The SAP domain-containing protein from Chloroflexota poses a mixed chemical problem. The site combines nonpolar side chains on short helices, charged lysines and arginines, and loop backbone that needs hydrogen-bond partners, so a binder has to compensate for whatever water it displaces.

Target: MDFEEFLQHFRSDDLSYALKSLELPTTGNKPDRVSRLVDLEKNGTEVKQILRAFRVDDVKRAAKSVGLI

Starting nanobody (VHH): QVQLQESGGGLVQAGGSLRLSCAASGSIGTIFIMGWYRQAPGKEREQVAGIFVSGALDYADSVKGRFTISRDNDTVYLQMNSLKPEDTAVYYCAAYVFDRDPGLKLYIYWGQGTQVTVSS

Predicted structure:
């Protein structure tokens, strides 16, 4: 599973919150929001900075959804 | 590419304490989650405690209030207090890492395990 696939395990509202926290547009559907976060990483933003932009409970939910915890 | 070095296991009487350590080294991407799992004989491996890159903590219900996970850089610790015979297991350090090569994939790395034995 790669980072883009992991981001698909967040809810669209979770992605919107993270985008707003990173001062990025929240517009579009879920694939648009995921793509924007993936592009941010491709442009040099560290994965840890992107993951820290999510709420704790949103990250725990996504991690549980993929069986990490 | 990531090595996990565990230490701190051993034999202890019920009610006692142990402190486990796990140091991560090597070519480290982003450690997303680092933590501890355990496996007792005849049982499936279970999560004990985890710490996220954000600092968020997660604990199994069976250890809440007794175990504390903490992190200092790339080393995690598990302080185990009020130990019970039921805590007897091999304890494994694990790290979920987003590795840059190739394609920012999520990998899991495991330590060798350290035995914790709690006698009554």

All structures here are computed, and each edit's effect is judged from the predicted interface rather than measured. Numbering runs sequentially along each chain, with no antibody scheme.

The first mutant, F52Y in CDR2, is predicted to be damaging. The binder's Phe52 lies against the target's Val59, Lys60, Ala63 and Ile69, whereas tyrosine keeps only Val59 and Lys60. The hydroxyl probably suits this largely nonpolar patch poorly, and new contacts elsewhere with target Lys60 and Leu68 do not compensate. The starting sequence remains the working design.

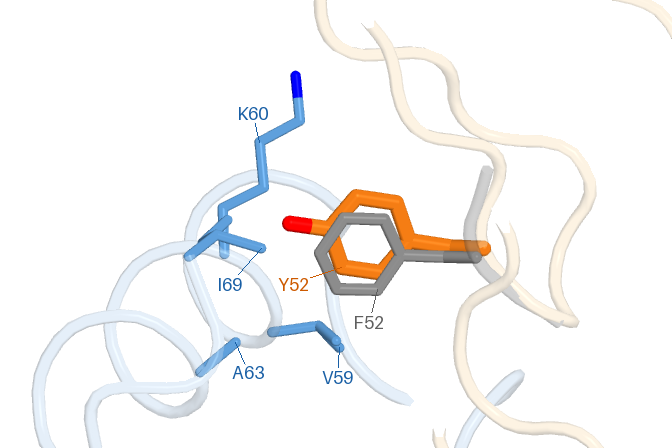
F52Y beside target Val59, Lys60, Ala63 and Ile69, with the old side chain gray, the new one orange and target residues blue. Each close-up shows one of several predicted models, with close polar atoms joined by dashes; some don't hold up in repeat predictions, and the text doesn't count them.

F98L in CDR3 is predicted to be severely damaging. The binder's Phe98 nestles among the target's Phe3, Phe6, Val47 and Leu51, and with leucine the nanobody can no longer be placed reliably. Leucine is also hydrophobic, so the ring's size and flat shape seem to matter. Phe98 stays.

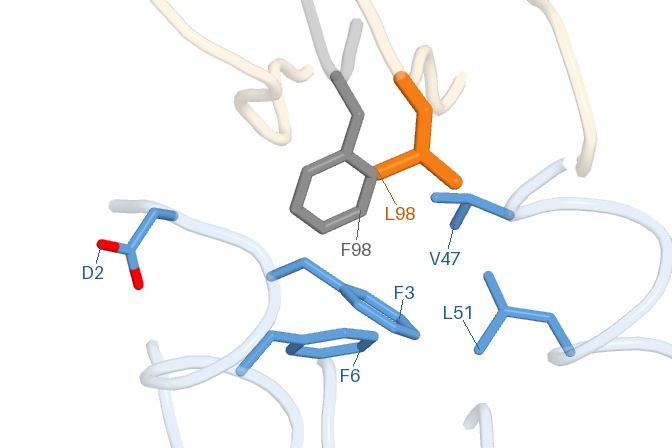
F98L with target Asp2, Phe3, Phe6, Val47 and Leu51.

Together, S54T in CDR2 and I108L in CDR3 are predicted to be advantageous. Ser54 only grazes the target's Arg52, while threonine hydrogen-bonds to the backbone of target Val56 and rests against Val59. Elsewhere, binder Asp58 gains a salt bridge to target Lys60, and binder Tyr37 loses its hydrogen bond to target Leu68. Position 108 makes no lasting contact either way, so threonine, with a methyl beside its hydroxyl, is the likelier contributor, although neither edit is tested alone. Both enter the working design.

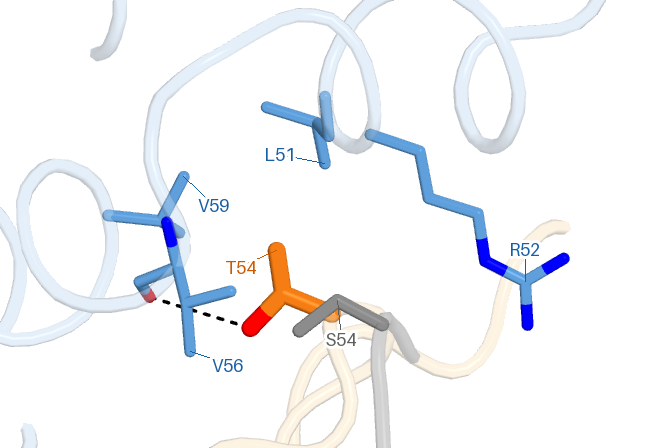
S54T with target Leu51, Arg52, Val56 and Val59.

For Y96F in CDR3, the predicted effect is damaging. In the working design, Tyr96 both touches the target's Leu68 and hydrogen-bonds to its backbone. Phenylalanine preserves the packing but has no hydroxyl to donate, which plausibly accounts for the loss, and tyrosine is retained.

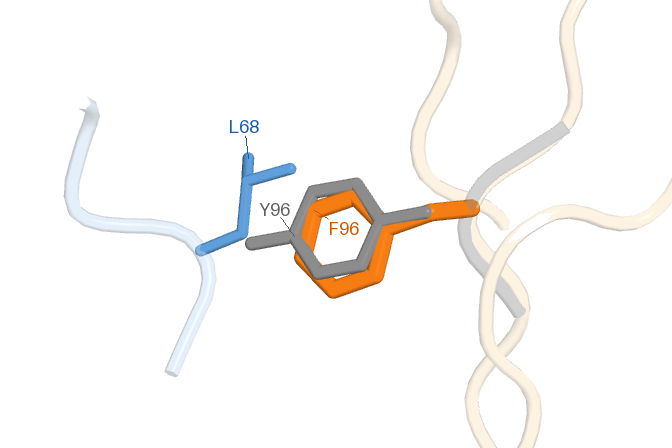
Y96F next to target Leu68.

F52Y returns on the updated background and is again predicted to be damaging. This time tyrosine holds the target's Lys60 and Ile69 but gives up Val59 and Ala63. On both backgrounds it covers only part of the patch that phenylalanine spans.

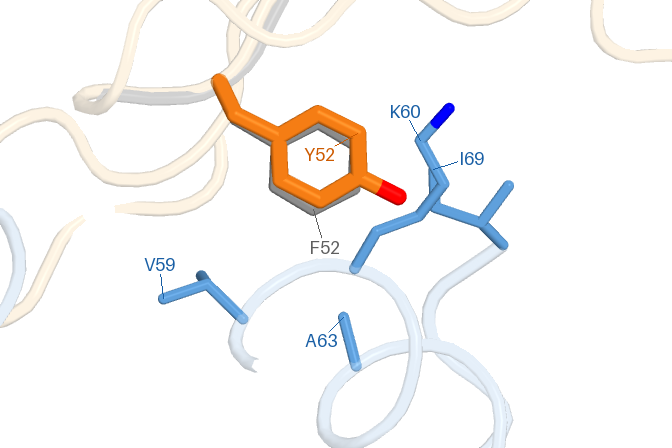
F52Y among target Val59, Lys60, Ala63 and Ile69.

The CDR3 edit P102L is predicted to be advantageous and joins the working design. Neither residue touches the target consistently, so the contacts do not explain the gain. Replacing proline frees the backbone and might let the loop settle better, but that is conjecture.

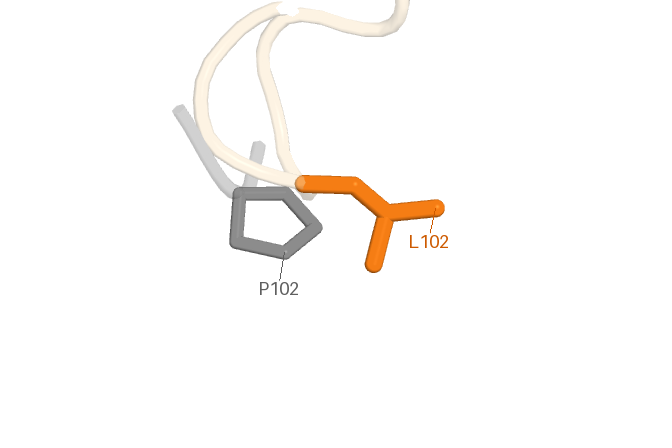
P102L, with no target residue near enough to draw.

L57T in CDR2 is predicted to be tolerated, with little net change. Binder residue 57 hydrogen-bonds to the target's Lys60 through its main chain, which threonine supplies just as well. With nothing gained, the working design keeps leucine.

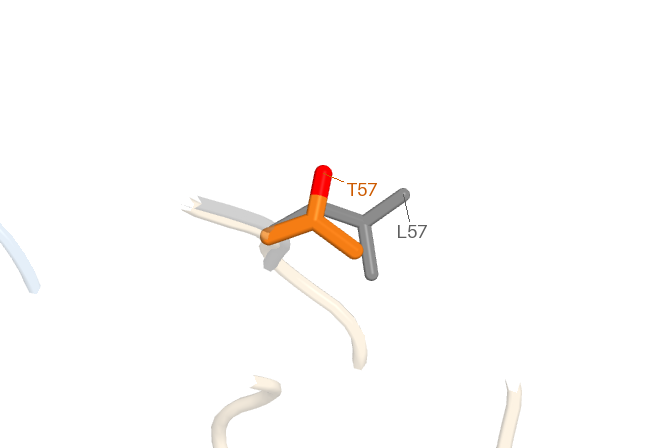
L57T, with no target residue within drawing range.

A mutant combining F32K in CDR1 with F98W is predicted to be severely damaging. No dependable docking remains. The binder's Phe32 normally contacts the target's Phe6, Leu51, Val59, Ala63 and Leu68, an oily setting where a lysine charge would be costly to bury. Tryptophan may also be too large for the space Phe98 fills. Either edit could be responsible, and both are dropped.

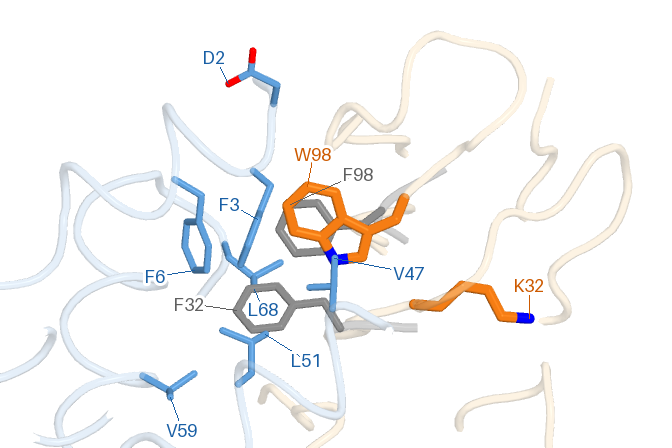
F32K and F98W with target residues including Phe3, Phe6, Val47, Leu51, Val59 and Leu68.

Prediction rates Y96Q as damaging. Glutamine scarcely reaches the target's Leu68, and binder Ile33 loses contact with that leucine too. Tyr96 shows packing but no hydrogen bond in the current model, which suggests that its ring has value apart from the hydroxyl. A flexible, polar amide seems a poor substitute.

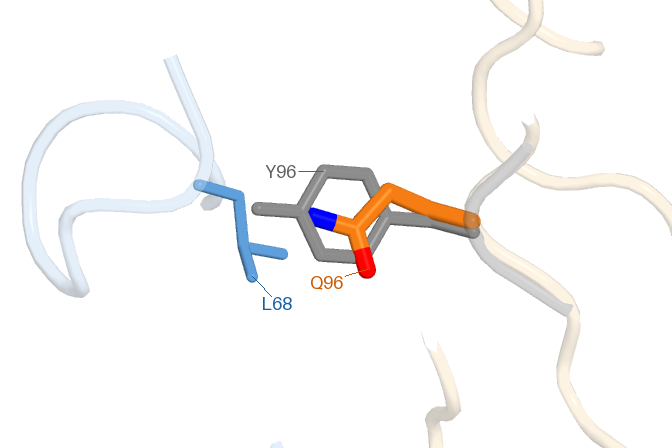
Y96Q beside target Leu68.

The CDR3 pair F98V and L104N is predicted to be severely damaging. In the working design, Leu104 leans on the target's Phe3, Glu41 and Val47 and pairs its backbone with that of Phe3, so it shares a patch with binder Phe98. The mutant yields no trustworthy complex. Shrinking one side chain and making the other polar probably removes too much nonpolar surface, though the blame cannot be divided.

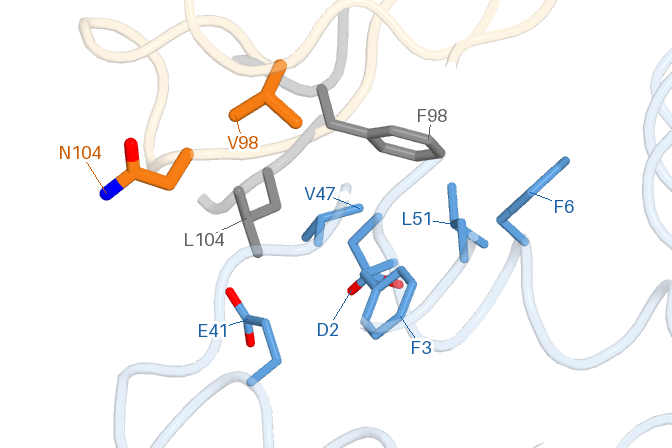
F98V and L104N with target Asp2, Phe3, Phe6, Glu41, Val47 and Leu51.

L57R is predicted to be tolerated, leaving the design about level. The main-chain hydrogen bond to the target's Lys60 survives, while neighbouring binder Asp58 loses its packing and salt bridge with that lysine. The lack of a clear penalty suggests that this ion pair contributes little, as is common when water can compete. The edit is not carried forward.

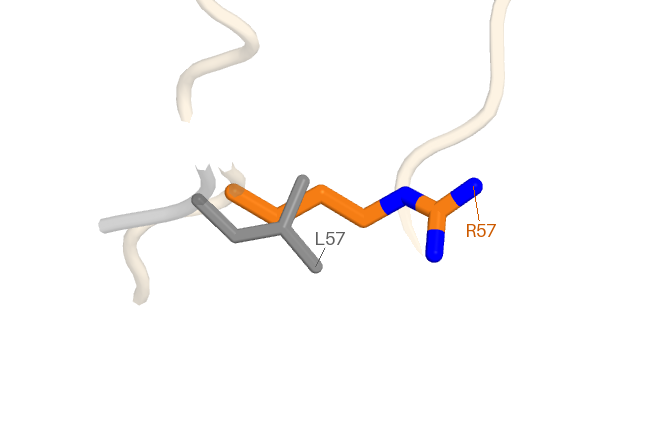
L57R, with no target residue close enough to show.

With L104Y, the predicted result is damaging. Tyrosine keeps the backbone pairing with the target's Phe3 and still touches Glu41 and Val47, but it no longer packs against Phe3. The binder's Asp58 also disengages from target Lys60. A long, rigid ring apparently fits here less well than leucine.

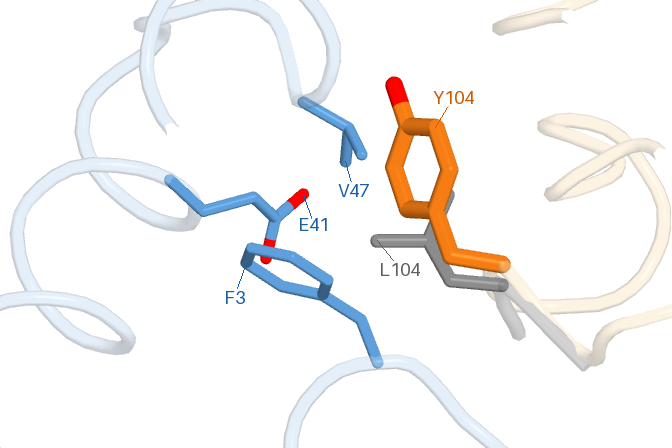
L104Y with target Phe3, Glu41 and Val47.

L57S with L104I is predicted to be severely damaging. Both positions keep their contacts, binder Lys105 now touches target Asp2, and the salt bridge from binder Asp58 disappears, none of which explains so large a drop. Since position 57 accepts threonine and arginine, suspicion falls on isoleucine, whose branch next to the backbone could strain the loop. Neither edit is isolated, however, and both leucines stay.

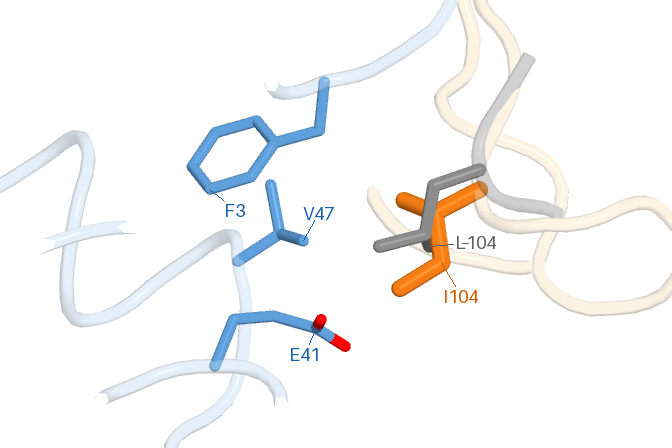
L104I with target Phe3, Glu41 and Val47.

V53I in CDR2 is predicted to be damaging. Valine sits against the target's Lys48 and Leu51, with a main-chain hydrogen bond to Arg52. Isoleucine keeps all of this and adds packing against Arg52, while binder Thr54 and Tyr96 regain hydrogen bonds that come and go between models. The contacts leave the loss unexplained, though the extra carbon may crowd the site.

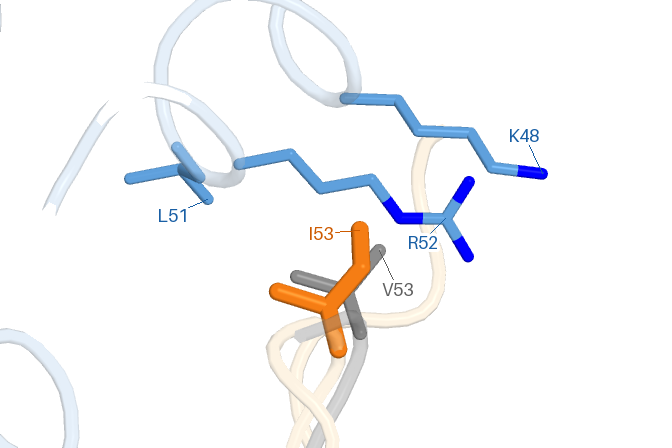
V53I with target Lys48, Leu51 and Arg52.

F32L is predicted to be advantageous and becomes part of the working design. Phenylalanine reaches the target's Phe6, Leu51, Val59, Ala63 and Leu68, whereas leucine touches only Phe6. In CDR2, however, Val53 trades packing against target Lys48 for Arg52, and Thr54 both contacts target Val56 and hydrogen-bonds to its backbone. A smaller nonpolar residue may let that neighbouring loop seat better, although similar CDR2 gains do not rescue V53I.

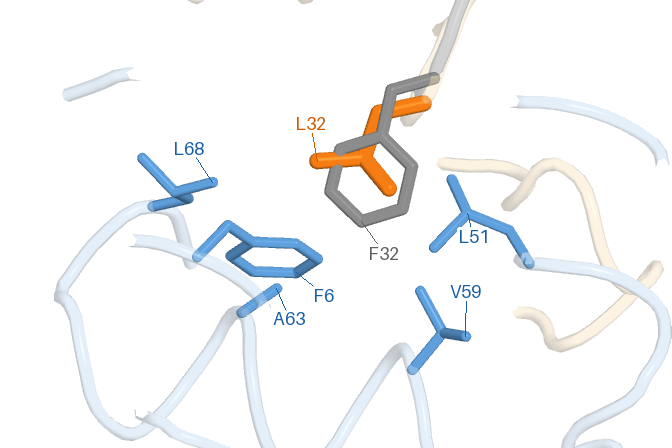
F32L with target Phe6, Leu51, Val59, Ala63 and Leu68.

G29S in CDR1 is predicted to be tolerated, with essentially no effect. Neither glycine nor serine has a steady partner on the target. Binder Phe98 slips away from target Leu51 without evident cost, and the working design keeps glycine.

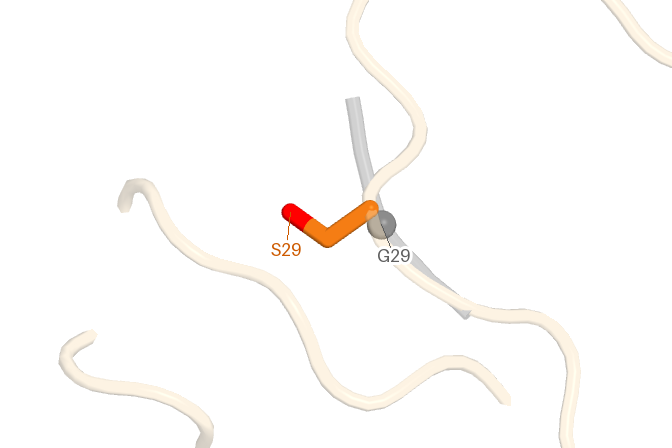
G29S, with no target residue near enough to appear.

The prediction for T30K is damaging. The binder's Thr30 fits against the target's Val47 and Lys48 and hydrogen-bonds to the Lys48 backbone. Lysine keeps Val47 and forms a salt bridge with target Glu46, but it abandons Lys48, and binder Phe98 loses target Leu51. An ion pair on a long, flexible chain seems a poor exchange for threonine's close fit.

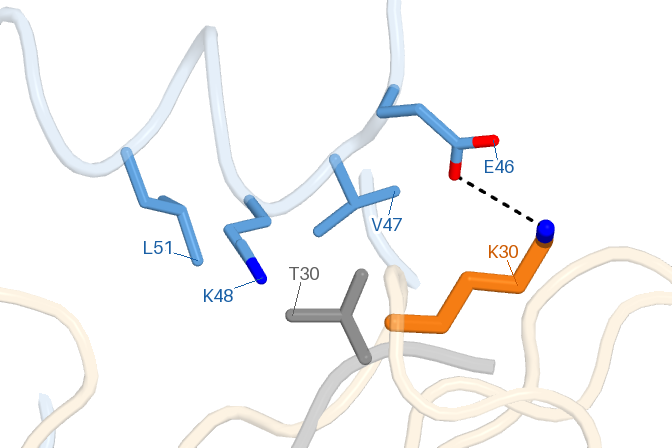
T30K with target Glu46, Val47, Lys48 and Leu51.

Repeated with Leu32 in place, L57T is once more predicted to be tolerated and about neutral. The hydrogen bond to the target's Lys60 persists, as expected for a main-chain interaction, and leucine is retained.

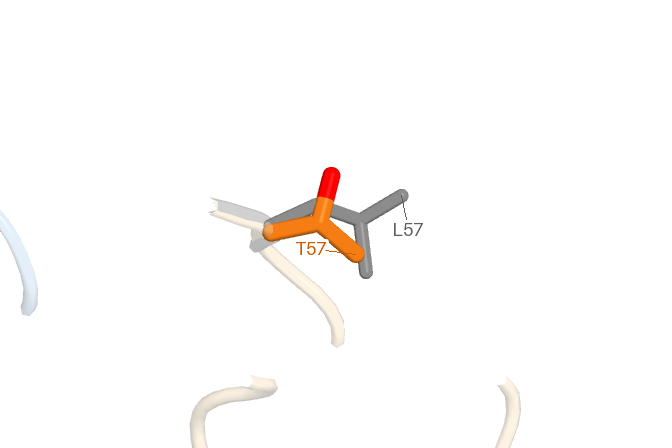
L57T, with no target residue close enough to be drawn.

A56I in CDR2 is predicted to be damaging. The binder's alanine touches the target's Val56 and Lys60, but isoleucine holds only Lys60. Along the same loop, Phe52 loses target Val59, Val53 stops packing against target Arg52, and Thr54 loses its hydrogen bond. The added bulk probably pushes CDR2 out of position, and alanine stays.

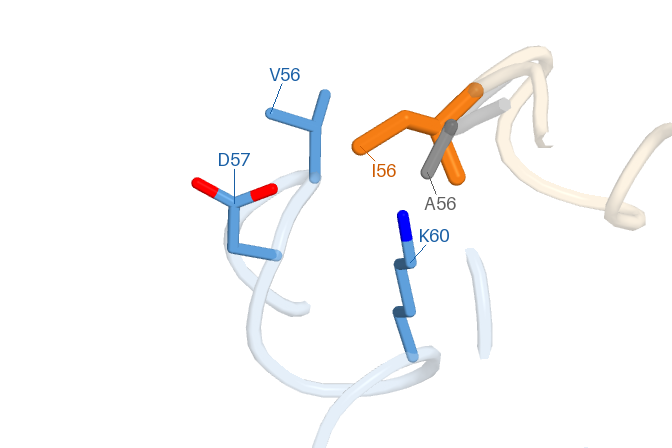
A56I with target Val56, Asp57 and Lys60.

The best design overall carries F32L, S54T, P102L and I108L. It is predicted to be far better than the start, with a confidently modelled interface.

Final nanobody: QVQLQESGGGLVQAGGSLRLSCAASGSIGTILIMGWYRQAPGKEREQVAGIFVTGALDYADSVKGRFTISRDNDTVYLQMNSLKPEDTAVYYCAAYVFDRDLGLKLYLYWGQGTQVTVSS

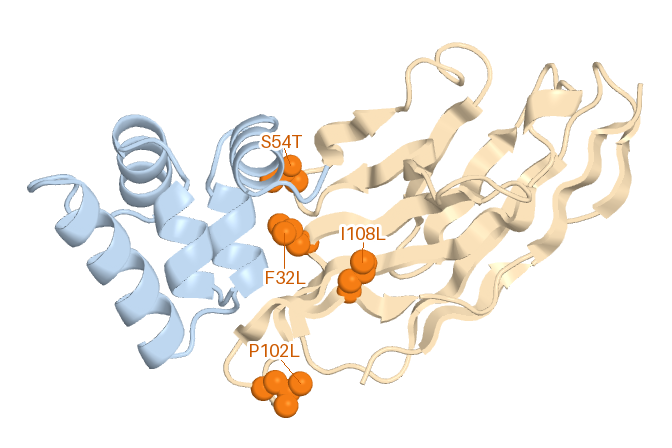
The final complex, with the target pale blue, the binder pale orange and side chains that differ from the start as orange spheres.

Against this target, the predictions favor closely fitted nonpolar side chains supported by backbone hydrogen bonds. In CDR3, that means Phe98 and Leu104 over the patch around target Phe3 and Val47, Tyr96 against target Leu68, and the backbones of Leu104 and Leu106 paired with target Phe3 and Met1. In CDR2, they favor phenylalanine at 52 and compact residues at Val53, Thr54 and Ala56. In CDR1, they prefer threonine at 30 and leucine at 32. Binder positions 29 and 57 have some latitude, and leucine is preferred to proline at 102.

The changes to avoid are replacing the ring at 98, reshaping Leu104, adding a hydroxyl at 52 or removing it at 96, enlarging 53 or 56, and trading the close fit at 30 for a salt bridge.